Nanobody design against a bacterial ferredoxin

The target is a bacterial ferredoxin: MTNMTHAHSHPDTCFTCAEACERCVTACLEMGDQDSKHHDLTLCIQLCRDCADICTLCGRLDARGSQFSKQFMQLCADVCEACATECEKHADHHAHCKACAEACRRCAEECRQMAN

The starting nanobody, numbered sequentially along its chain: QVQLVETGGGLVQAGGSLRLSCAASGNISSILLWGWFRQAPGKQRELVAAILRYTLEIYADSVKGRFTISRDNTKGSVYLQMNSLKPEDTAVYYCAAVILEEGGEIEAYWGRGTQVTVSS

A model of the two together, with the target as the first chain:
Amino acid sequence: MTNMTHAHSHPDTCFTCAEACERCVTACLEMGDQDSKHHDLTLCIQLCRDCADICTLCGRLDARGSQFSKQFMQLCADVCEACATECEKHADHHAHCKACAEACRRCAEECRQMAN
Amino acid sequence: QVQLVETGGGLVQAGGSLRLSCAASGNISSILLWGWFRQAPGKQRELVAAILRYTLEIYADSVKGRFTISRDNTKGSVYLQMNSLKPEDTAVYYCAAVILEEGGEIEAYWGRGTQVTVSS
């Protein structure tokens, strides 16, 4: 077991969320090809794309020590919560949506704590 | 490089309206989201509203129902329609954008701010 007492970093949480969102987008698009009701996943896809973009930025700003990271953490938390709420509607049937929602909830919580 | 220019600030009576505009210029492949933030004297800069690339609009609780964010992708511009203004809305308003640059980098930019003053 590696000694991880140095703590995970907030950028890691942001980048993990961005990855989960990208995987969710891909999974939703693949299901749309197989399901005539793919419009039911449109909002999930859109929110996951938005969430991936903001989480990527947020992780980079935090890693750089940017003076603006707290302002974007506020935005990132709100986007992650919106994304998680939508993904949760699909989580019972779509494992990638469940994973994305969980990653988004963690990211939102950390962003809010760090933004105060 | 990339510059954001805010316009539309000024002095207005309580209950009045203002429309803020912000335009991006420079080497831009796309604008991924816009935000409006504000900073009142002695306070920290706070999010007012954001509009994301695809669908999501976010508003601070204090402005919901009074402010509306919108974007014009062909002009590379974002707007903030501020109705039913209150003295508590007095602040410097800053435009922010998250931009995908020509080189594939995602970067955040801020404008210089525009003063909004709401008198009683």

All structures and binding effects described here are computed predictions, not measurements.

The first variant is Arg53Tyr/Tyr54Trp/Leu56Glu/Ile58Met, all in the binder's CDR2. Arg53 grazes target Asp50, while Tyr54 lies against target Gln46, Arg49 and Asp50 and hydrogen-bonds to Asp50 through its backbone. Leu56 touches target Leu47, Val79 and Ala82, and Ile58 target Asp78 and Val79. The variant is expected to be a much weaker binder. It has no reliable placement, though a charged glutamate plausibly suits the nonpolar patch under position 56 poorly.

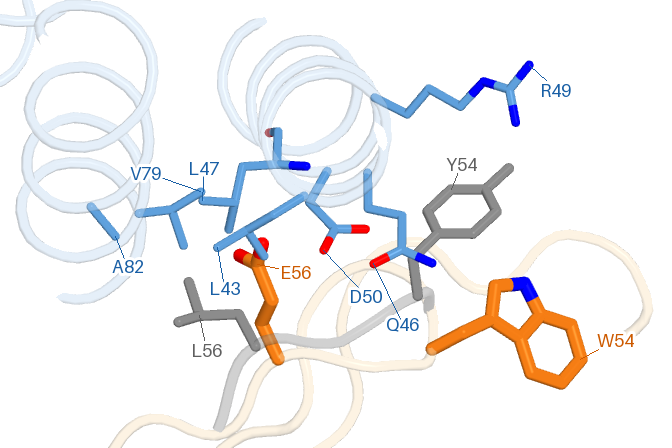
Tyr54Trp/Leu56Glu laid onto the earlier pose near target Leu47, Arg49, Asp50 and Val79, with old side chains gray, new ones orange and target residues blue. The close-ups each come from a single predicted structure, whose polar contacts are dashed; the text goes by what most predictions agree on, which may be fewer bonds.

Leu56Phe/Ile99Glu/Ile106Val alters that same leucine and two CDR3 residues. Ile99 has no steady contact, whereas Ile106 touches target Leu57 and makes a backbone hydrogen bond to target Arg60. The modelled interface deteriorates. Phe56 misses target Val79, the backbone bond to Arg60 passes to binder Gly104, and binder Glu107 loses its salt bridges to target Arg60 and Arg64. A displaced CDR3 may be responsible, but no single substitution can be blamed.

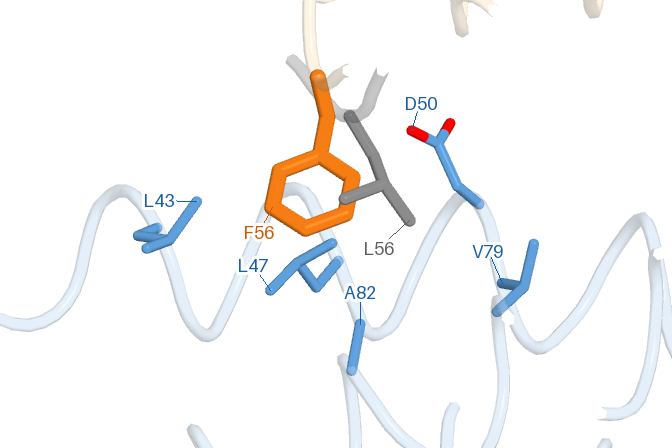
Leu56Phe beside target Leu47, Val79 and Ala82.

In Leu52Tyr/Arg53Asn/Ile106Gln/Glu107Asp, both loops change. Leu52 rests against target Asp50 and Val79 and Arg53 brushes Asp50, while Ile106 and Glu107 engage target Leu57, Arg60 and Arg64. This variant comes out far behind in the prediction. Its position on the target is too uncertain for contacts to explain why.

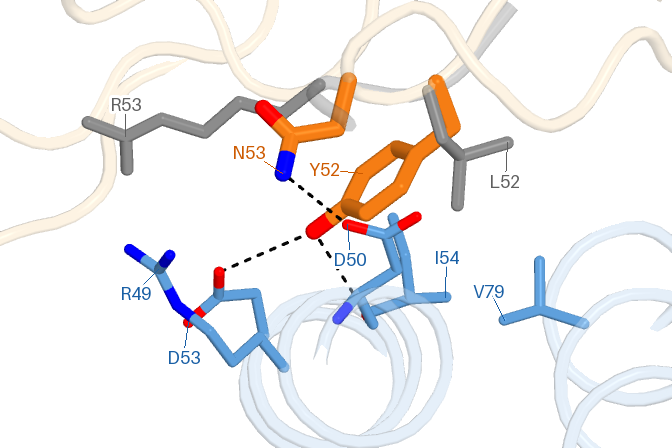
Leu52Tyr/Arg53Asn near target Asp50, Ile54 and Val79.

Val98Ile adds one carbon to a CDR3 side chain that sits against target Leu57 and Phe72. It is expected to hurt. Isoleucine keeps both contacts, but binder Ile106 loses its backbone bond to target Arg60 and Glu107 loses its salt bridges. The extra bulk probably nudges the rest of the loop away from the target's arginines.

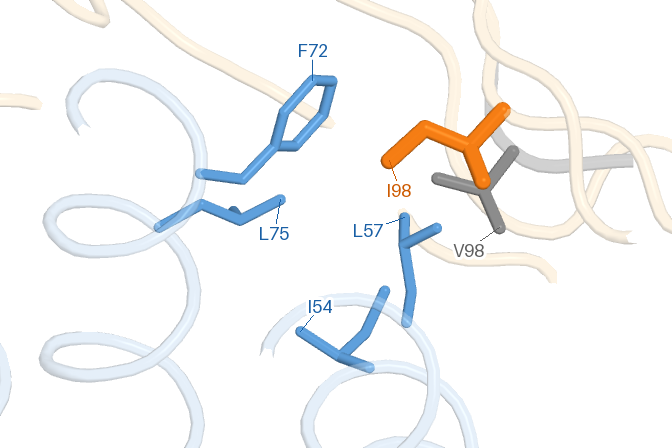
Val98Ile beside target Leu57 and Phe72.

Arg53Asn/Tyr54Glu/Thr55Ser/Glu107Tyr replaces the CDR2 stretch around target Asp50, including Thr55, which touches target Gln46 and Leu47. It also replaces the glutamate paired with target Arg60 and Arg64. The combination is expected to reduce affinity sharply. No dependable pose emerges, although Glu54 would bring a negative charge close to that of Asp50.

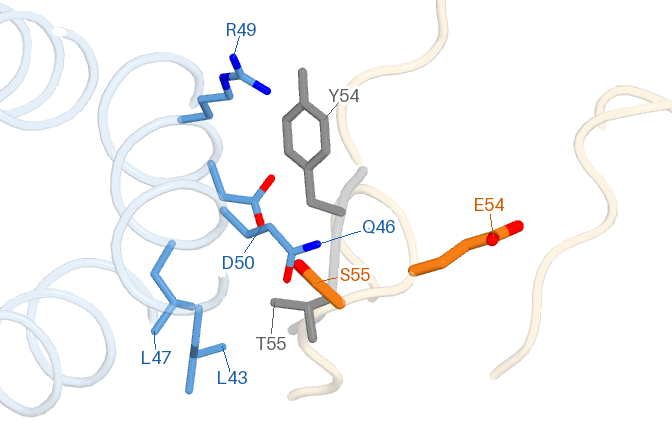
Tyr54Glu/Thr55Ser laid onto the earlier pose near target Gln46, Leu47, Arg49 and Asp50.

Leu32Ala/Arg53Gly/Glu107Lys shortens the CDR1 leucine touching target Asp53, removes the side chain that grazes target Asp50, and reverses the charge facing target Arg60 and Arg64. A much weaker binder is expected. The binding mode is unresolved, so repulsion between Lys107 and the arginines is only a possible cause.

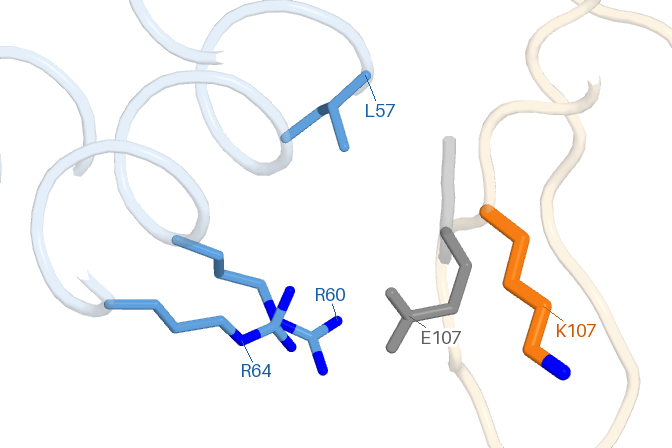
Glu107Lys with target Leu57, Arg60 and Arg64.

Leu32Met/Tyr54Val/Ile106Asn changes one residue in each CDR: Leu32 by target Asp53, Tyr54 over target Gln46, Arg49 and Asp50, and Ile106 by target Leu57 and Arg60. The modelled interface deteriorates greatly. Met32 additionally reaches target Ile54, but neither Val54 nor Asn106 holds a steady contact, and binder Ala108 leaves target Leu57. Valine is probably too short to stand in for the ring, and asparagine too polar for a leucine neighbor.

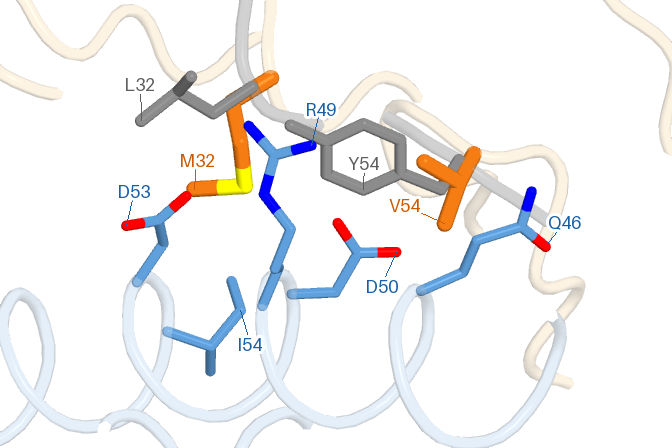
Tyr54Val/Leu32Met near target Arg49, Asp50, Asp53 and Ile54.

Leu33Tyr/Leu52Val/Ile106Val enlarges the CDR1 residue lying against target Ile54 and Leu75, and trims those touching target Asp50 and Val79 (Leu52) and target Leu57 (Ile106). The prediction puts it far behind. With no trustworthy pose, the effects of crowding and of lost nonpolar contact cannot be told apart.

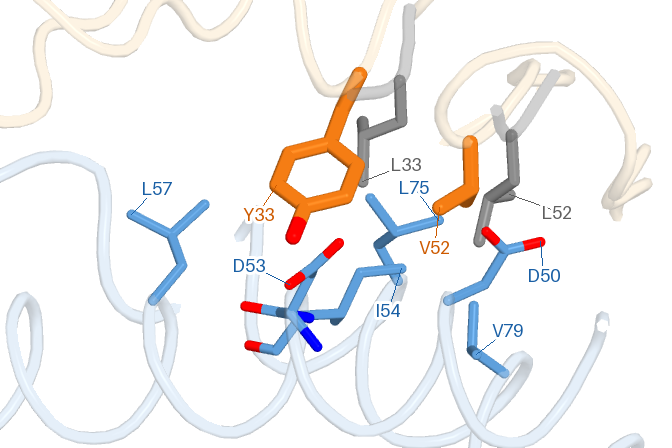
Leu33Tyr/Leu52Val near target Asp50, Ile54, Leu75 and Val79.

Leu32Asn/Leu52Lys/Val98Pro replaces aliphatic residues that touch target Asp53 (Leu32), Asp50 and Val79 (Leu52), and Leu57 and Phe72 (Val98). It is expected to hurt badly. The nanobody finds no convincing position, perhaps because polar groups replace nonpolar ones and proline distorts the base of CDR3.

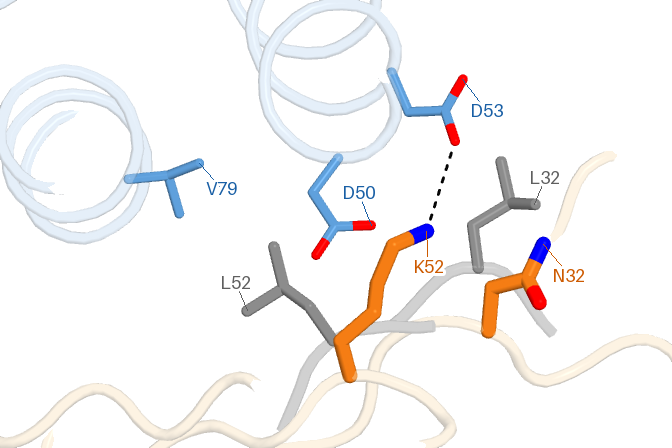
Leu52Lys/Leu32Asn near target Asp50, Asp53 and Val79.

Tyr54Glu/Ile58Lys/Val98Trp puts charges in place of the tyrosine over target Gln46, Arg49 and Asp50 and the isoleucine by target Asp78 and Val79, and enlarges the valine by target Leu57 and Phe72. Affinity is expected to drop steeply. Lys58 forms a salt bridge with Asp78 and touches target Leu75, and Trp98 keeps the valine's partners, but Glu54 has no steady contact. The pose shifts, taking framework residues Phe37 and Arg45 off target Gln71. The new ion pair apparently cannot offset these changes.

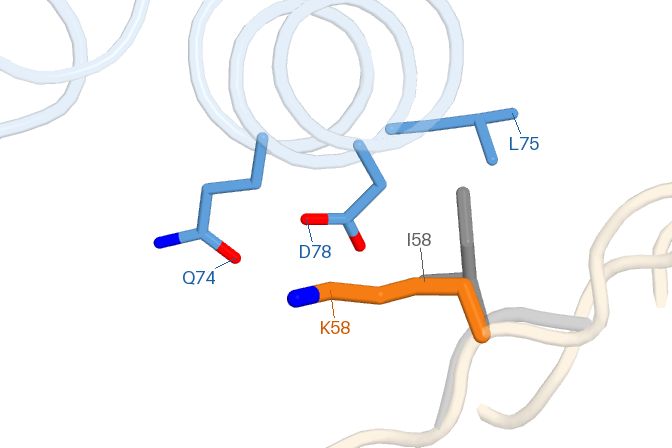
Ile58Lys near target Leu75 and Asp78, with the old binder laid onto the new pose.

Tyr54Leu changes only the ring that covers target Gln46, Arg49 and Asp50. This variant is expected to be a far weaker binder. Leu54 makes no lasting contact, the backbone bond to Asp50 goes, and the distant binder residues Ile106 and Glu107 lose their polar links to the target's arginines. The tyrosine seems to steady the whole pose in a way that hydrophobicity alone does not.

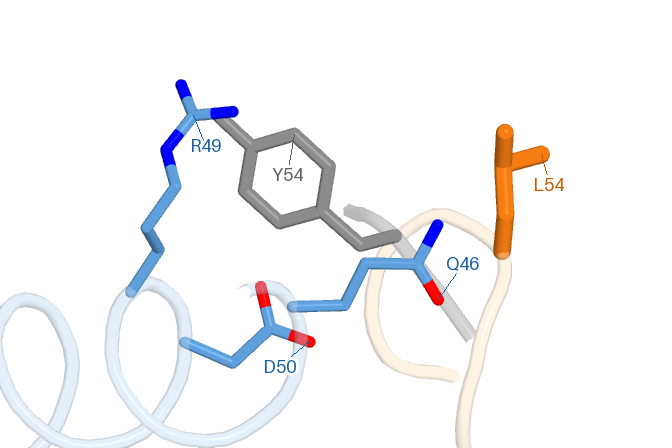
Tyr54Leu with target Gln46, Arg49 and Asp50.

Leu56Phe/Glu101Asp/Ile106Val/Glu107Tyr combines a change over target Leu47, Val79 and Ala82 with three in CDR3. There Glu101 has no steady partner, Ile106 meets target Leu57 and Arg60, and Glu107 pairs with target Arg60 and Arg64. The variant trails by a wide margin in the prediction. Phe56 keeps the leucine's contacts and adds a backbone bond to target Asp50, but Tyr107 holds nothing, and the framework lets go of target Gln71 and Gln74. Those losses may outweigh new links from binder Gly104 and Glu105 to the arginines.

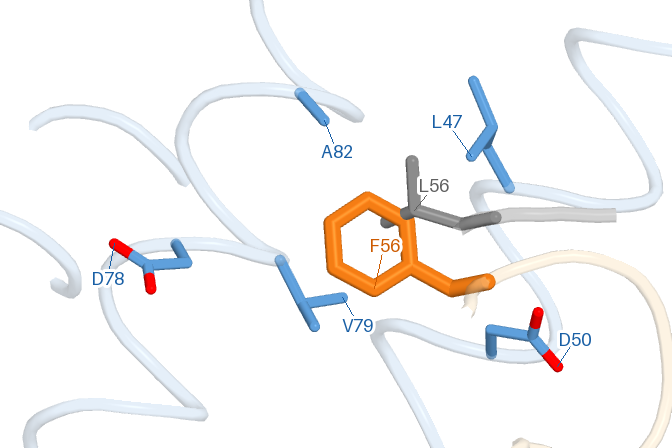
Leu56Phe among target Leu47, Asp50, Val79 and Ala82.

Leu32Ser/Arg53Trp/Tyr54Phe/Glu107His alters the residues at target Asp53 (Leu32), around target Asp50 (Arg53 and Tyr54) and at target Arg60 and Arg64 (Glu107). The modelled interface deteriorates markedly. Ser32 and His107 have no steady contacts, and Trp53 only skims Asp50. Phe54 stays against target Arg49 and Asp50 but loses target Gln46 and the backbone bond. The tyrosine's hydroxyl may matter, though this variant cannot isolate it.

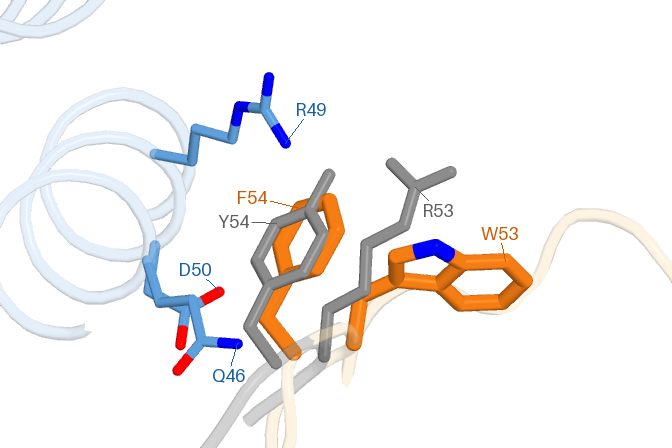
Tyr54Phe/Arg53Trp near target Gln46, Arg49 and Asp50.

Ile58Tyr/Leu100Trp/Gly104Lys replaces the isoleucine against target Asp78 and Val79 and two CDR3 residues without steady contacts. It is expected to enhance affinity greatly and becomes the working design. Tyr58 lies against target Leu75 and Asp78, Trp100 reaches target Thr56, and Lys104 makes no steady contact. Binder Leu33 trades target Ile54 and Leu75 for Phe72, binder Phe37 gains target Phe68 and Phe72, and binder Leu32 loosens from target Asp53. Better burial of the target's aromatic patch is a plausible reason, with credit belonging to the set as a whole.

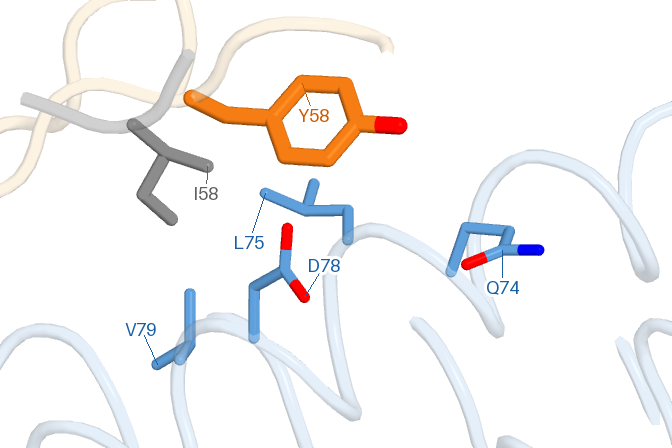
Ile58Tyr beside target Gln74, Leu75, Asp78 and Val79.

Leu56Phe is now made alone. In the working design, Leu56 touches target Leu47, Asp50 and Val79, with a backbone bond to Asp50. The substitution is expected to help and is carried forward. Phe56 retains all of this and extends to target Leu75, Asp78 and Ala82, so the ring probably fills this largely nonpolar surface more completely. Its earlier appearances came with CDR3 substitutions and without Tyr58, and either difference could have masked the benefit.

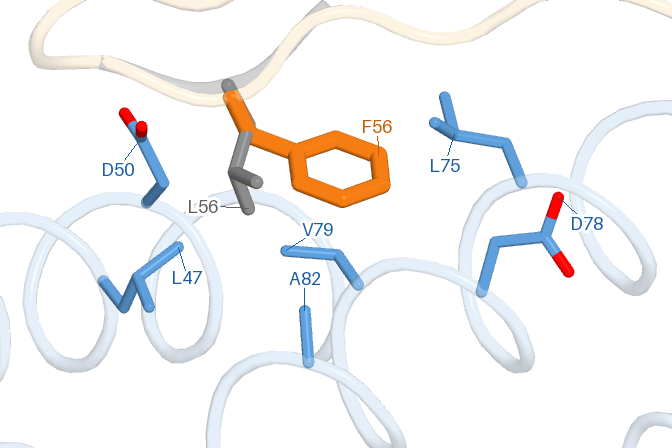
Leu56Phe among target Leu47, Asp50, Leu75, Asp78, Val79 and Ala82.

Leu32Phe/Leu52Asn/Tyr54Arg/Trp100Tyr touches all three loops. Leu32 now only brushes target Asp53, Ile54 and Leu57, Leu52 sits against target Asp50 and Ile54, Tyr54 covers target Gln46, Arg49 and Asp50, and Trp100 meets target Thr56. The variant falls far behind in the prediction. Phe32 firms up its contacts, Tyr100 adds target Arg60, and Asn52 hydrogen-bonds to Asp50. Arg54 forms salt bridges with Asp50 and Asp53 but sits near the like charge of Arg49. Binder Arg53 loses a backbone bond to Asp50, and binder Thr55 leaves Gln46 and Leu47. Repulsion and a disturbed CDR2 may cost more than the new contacts supply.

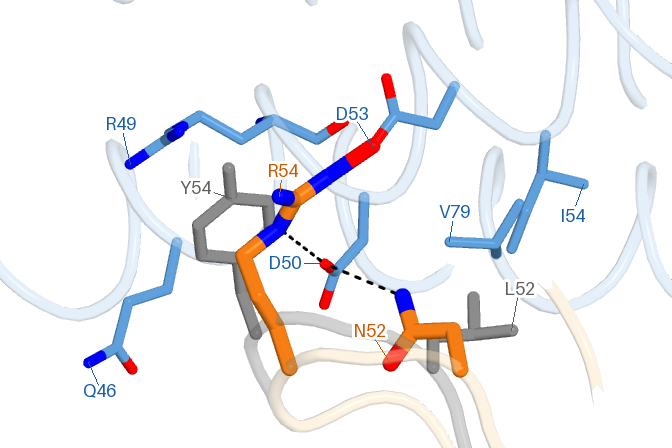
Tyr54Arg/Leu52Asn near target Arg49, Asp50, Asp53 and Ile54.

In Thr55Asn/Glu57Lys/Trp100Leu/Ala108Phe, the outgoing Thr55 touches target Gln46 and Leu47 and has a backbone bond to target Asp50, and Trp100 touches target Thr56. Glu57 and Ala108 have no steady contacts. The modelled interface improves, and this becomes the working design. Phe108 settles against target Leu61, Phe68 and Phe72, Leu100 spans target Thr56, Leu57 and Arg60, and binder Lys104 gains a backbone bond to Arg60. Asn55 keeps only its backbone bond, Lys57 touches nothing steadily, and binder Phe56 leaves Leu47. Broader nonpolar contact by CDR3 is the likeliest explanation, though no substitution is isolated.

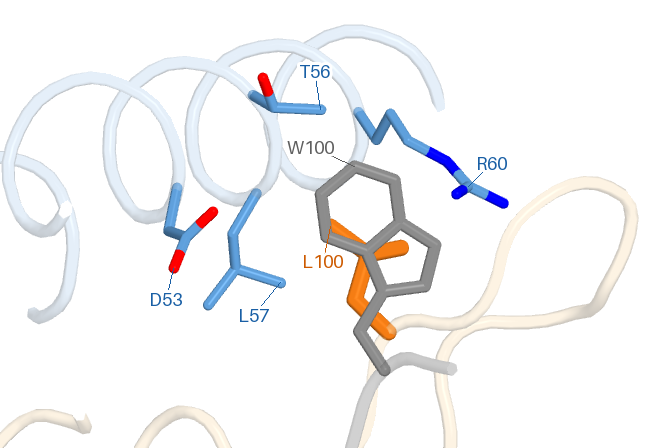
Trp100Leu beside target Thr56, Leu57 and Arg60.

Phe56Asn puts a small polar side chain in place of the ring against target Asp50, Leu75, Asp78, Val79 and Ala82. It is expected to reduce affinity, and the working design is unchanged. Asn56 touches target Leu47 and adds hydrogen bonds to Asp50 and the backbone of target Gln46, but it abandons the patch from Leu75 to Ala82, and binder Asn55 loses its bond to Asp50. The new bonds apparently do not repay the lost nonpolar burial.

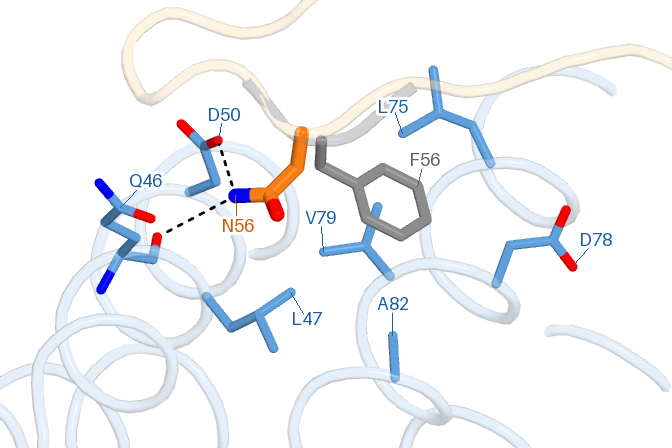
Phe56Asn with target Gln46, Asp50, Leu75, Val79 and Ala82.

The best design overall carries Thr55Asn/Leu56Phe/Glu57Lys/Ile58Tyr/Gly104Lys/Ala108Phe, with position 100 back to leucine. It has a confidently modelled interface and is expected to be a much stronger binder than the starting nanobody.

Its sequence is: QVQLVETGGGLVQAGGSLRLSCAASGNISSILLWGWFRQAPGKQRELVAAILRYNFKYYADSVKGRFTISRDNTKGSVYLQMNSLKPEDTAVYYCAAVILEEGKEIEFYWGRGTQVTVSS

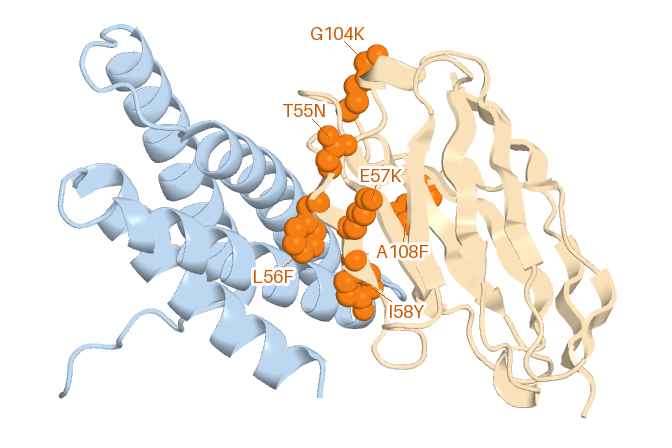
The final complex, with the target pale blue, the binder pale orange and side chains that differ from the start as orange spheres.

The predictions favor a binder that covers the nonpolar parts of the target's helices while its CDR2 backbone, at positions 53 to 56, hydrogen-bonds to target Asp50. The best-supported side chains are tyrosine at binder position 54, over target Gln46, Arg49 and Asp50, and phenylalanine at 56, over target Leu75, Val79 and Ala82. Tyr58 and Phe108 are favored within combinations, the latter joining framework Phe37 against target Phe68 and Phe72. Aliphatic residues at binder positions 98, 100 and 106 cover target Leu57, with valine preferred to isoleucine at 98. The target's arginines take polar partners, namely the Lys104 backbone for Arg60 and Glu105 for Arg64, while the original Glu107 salt bridges appear dispensable in the final pose. The predictions argue against replacing Tyr54, enlarging Val98, or trading nonpolar contact in CDR2 for extra salt bridges or side-chain hydrogen bonds.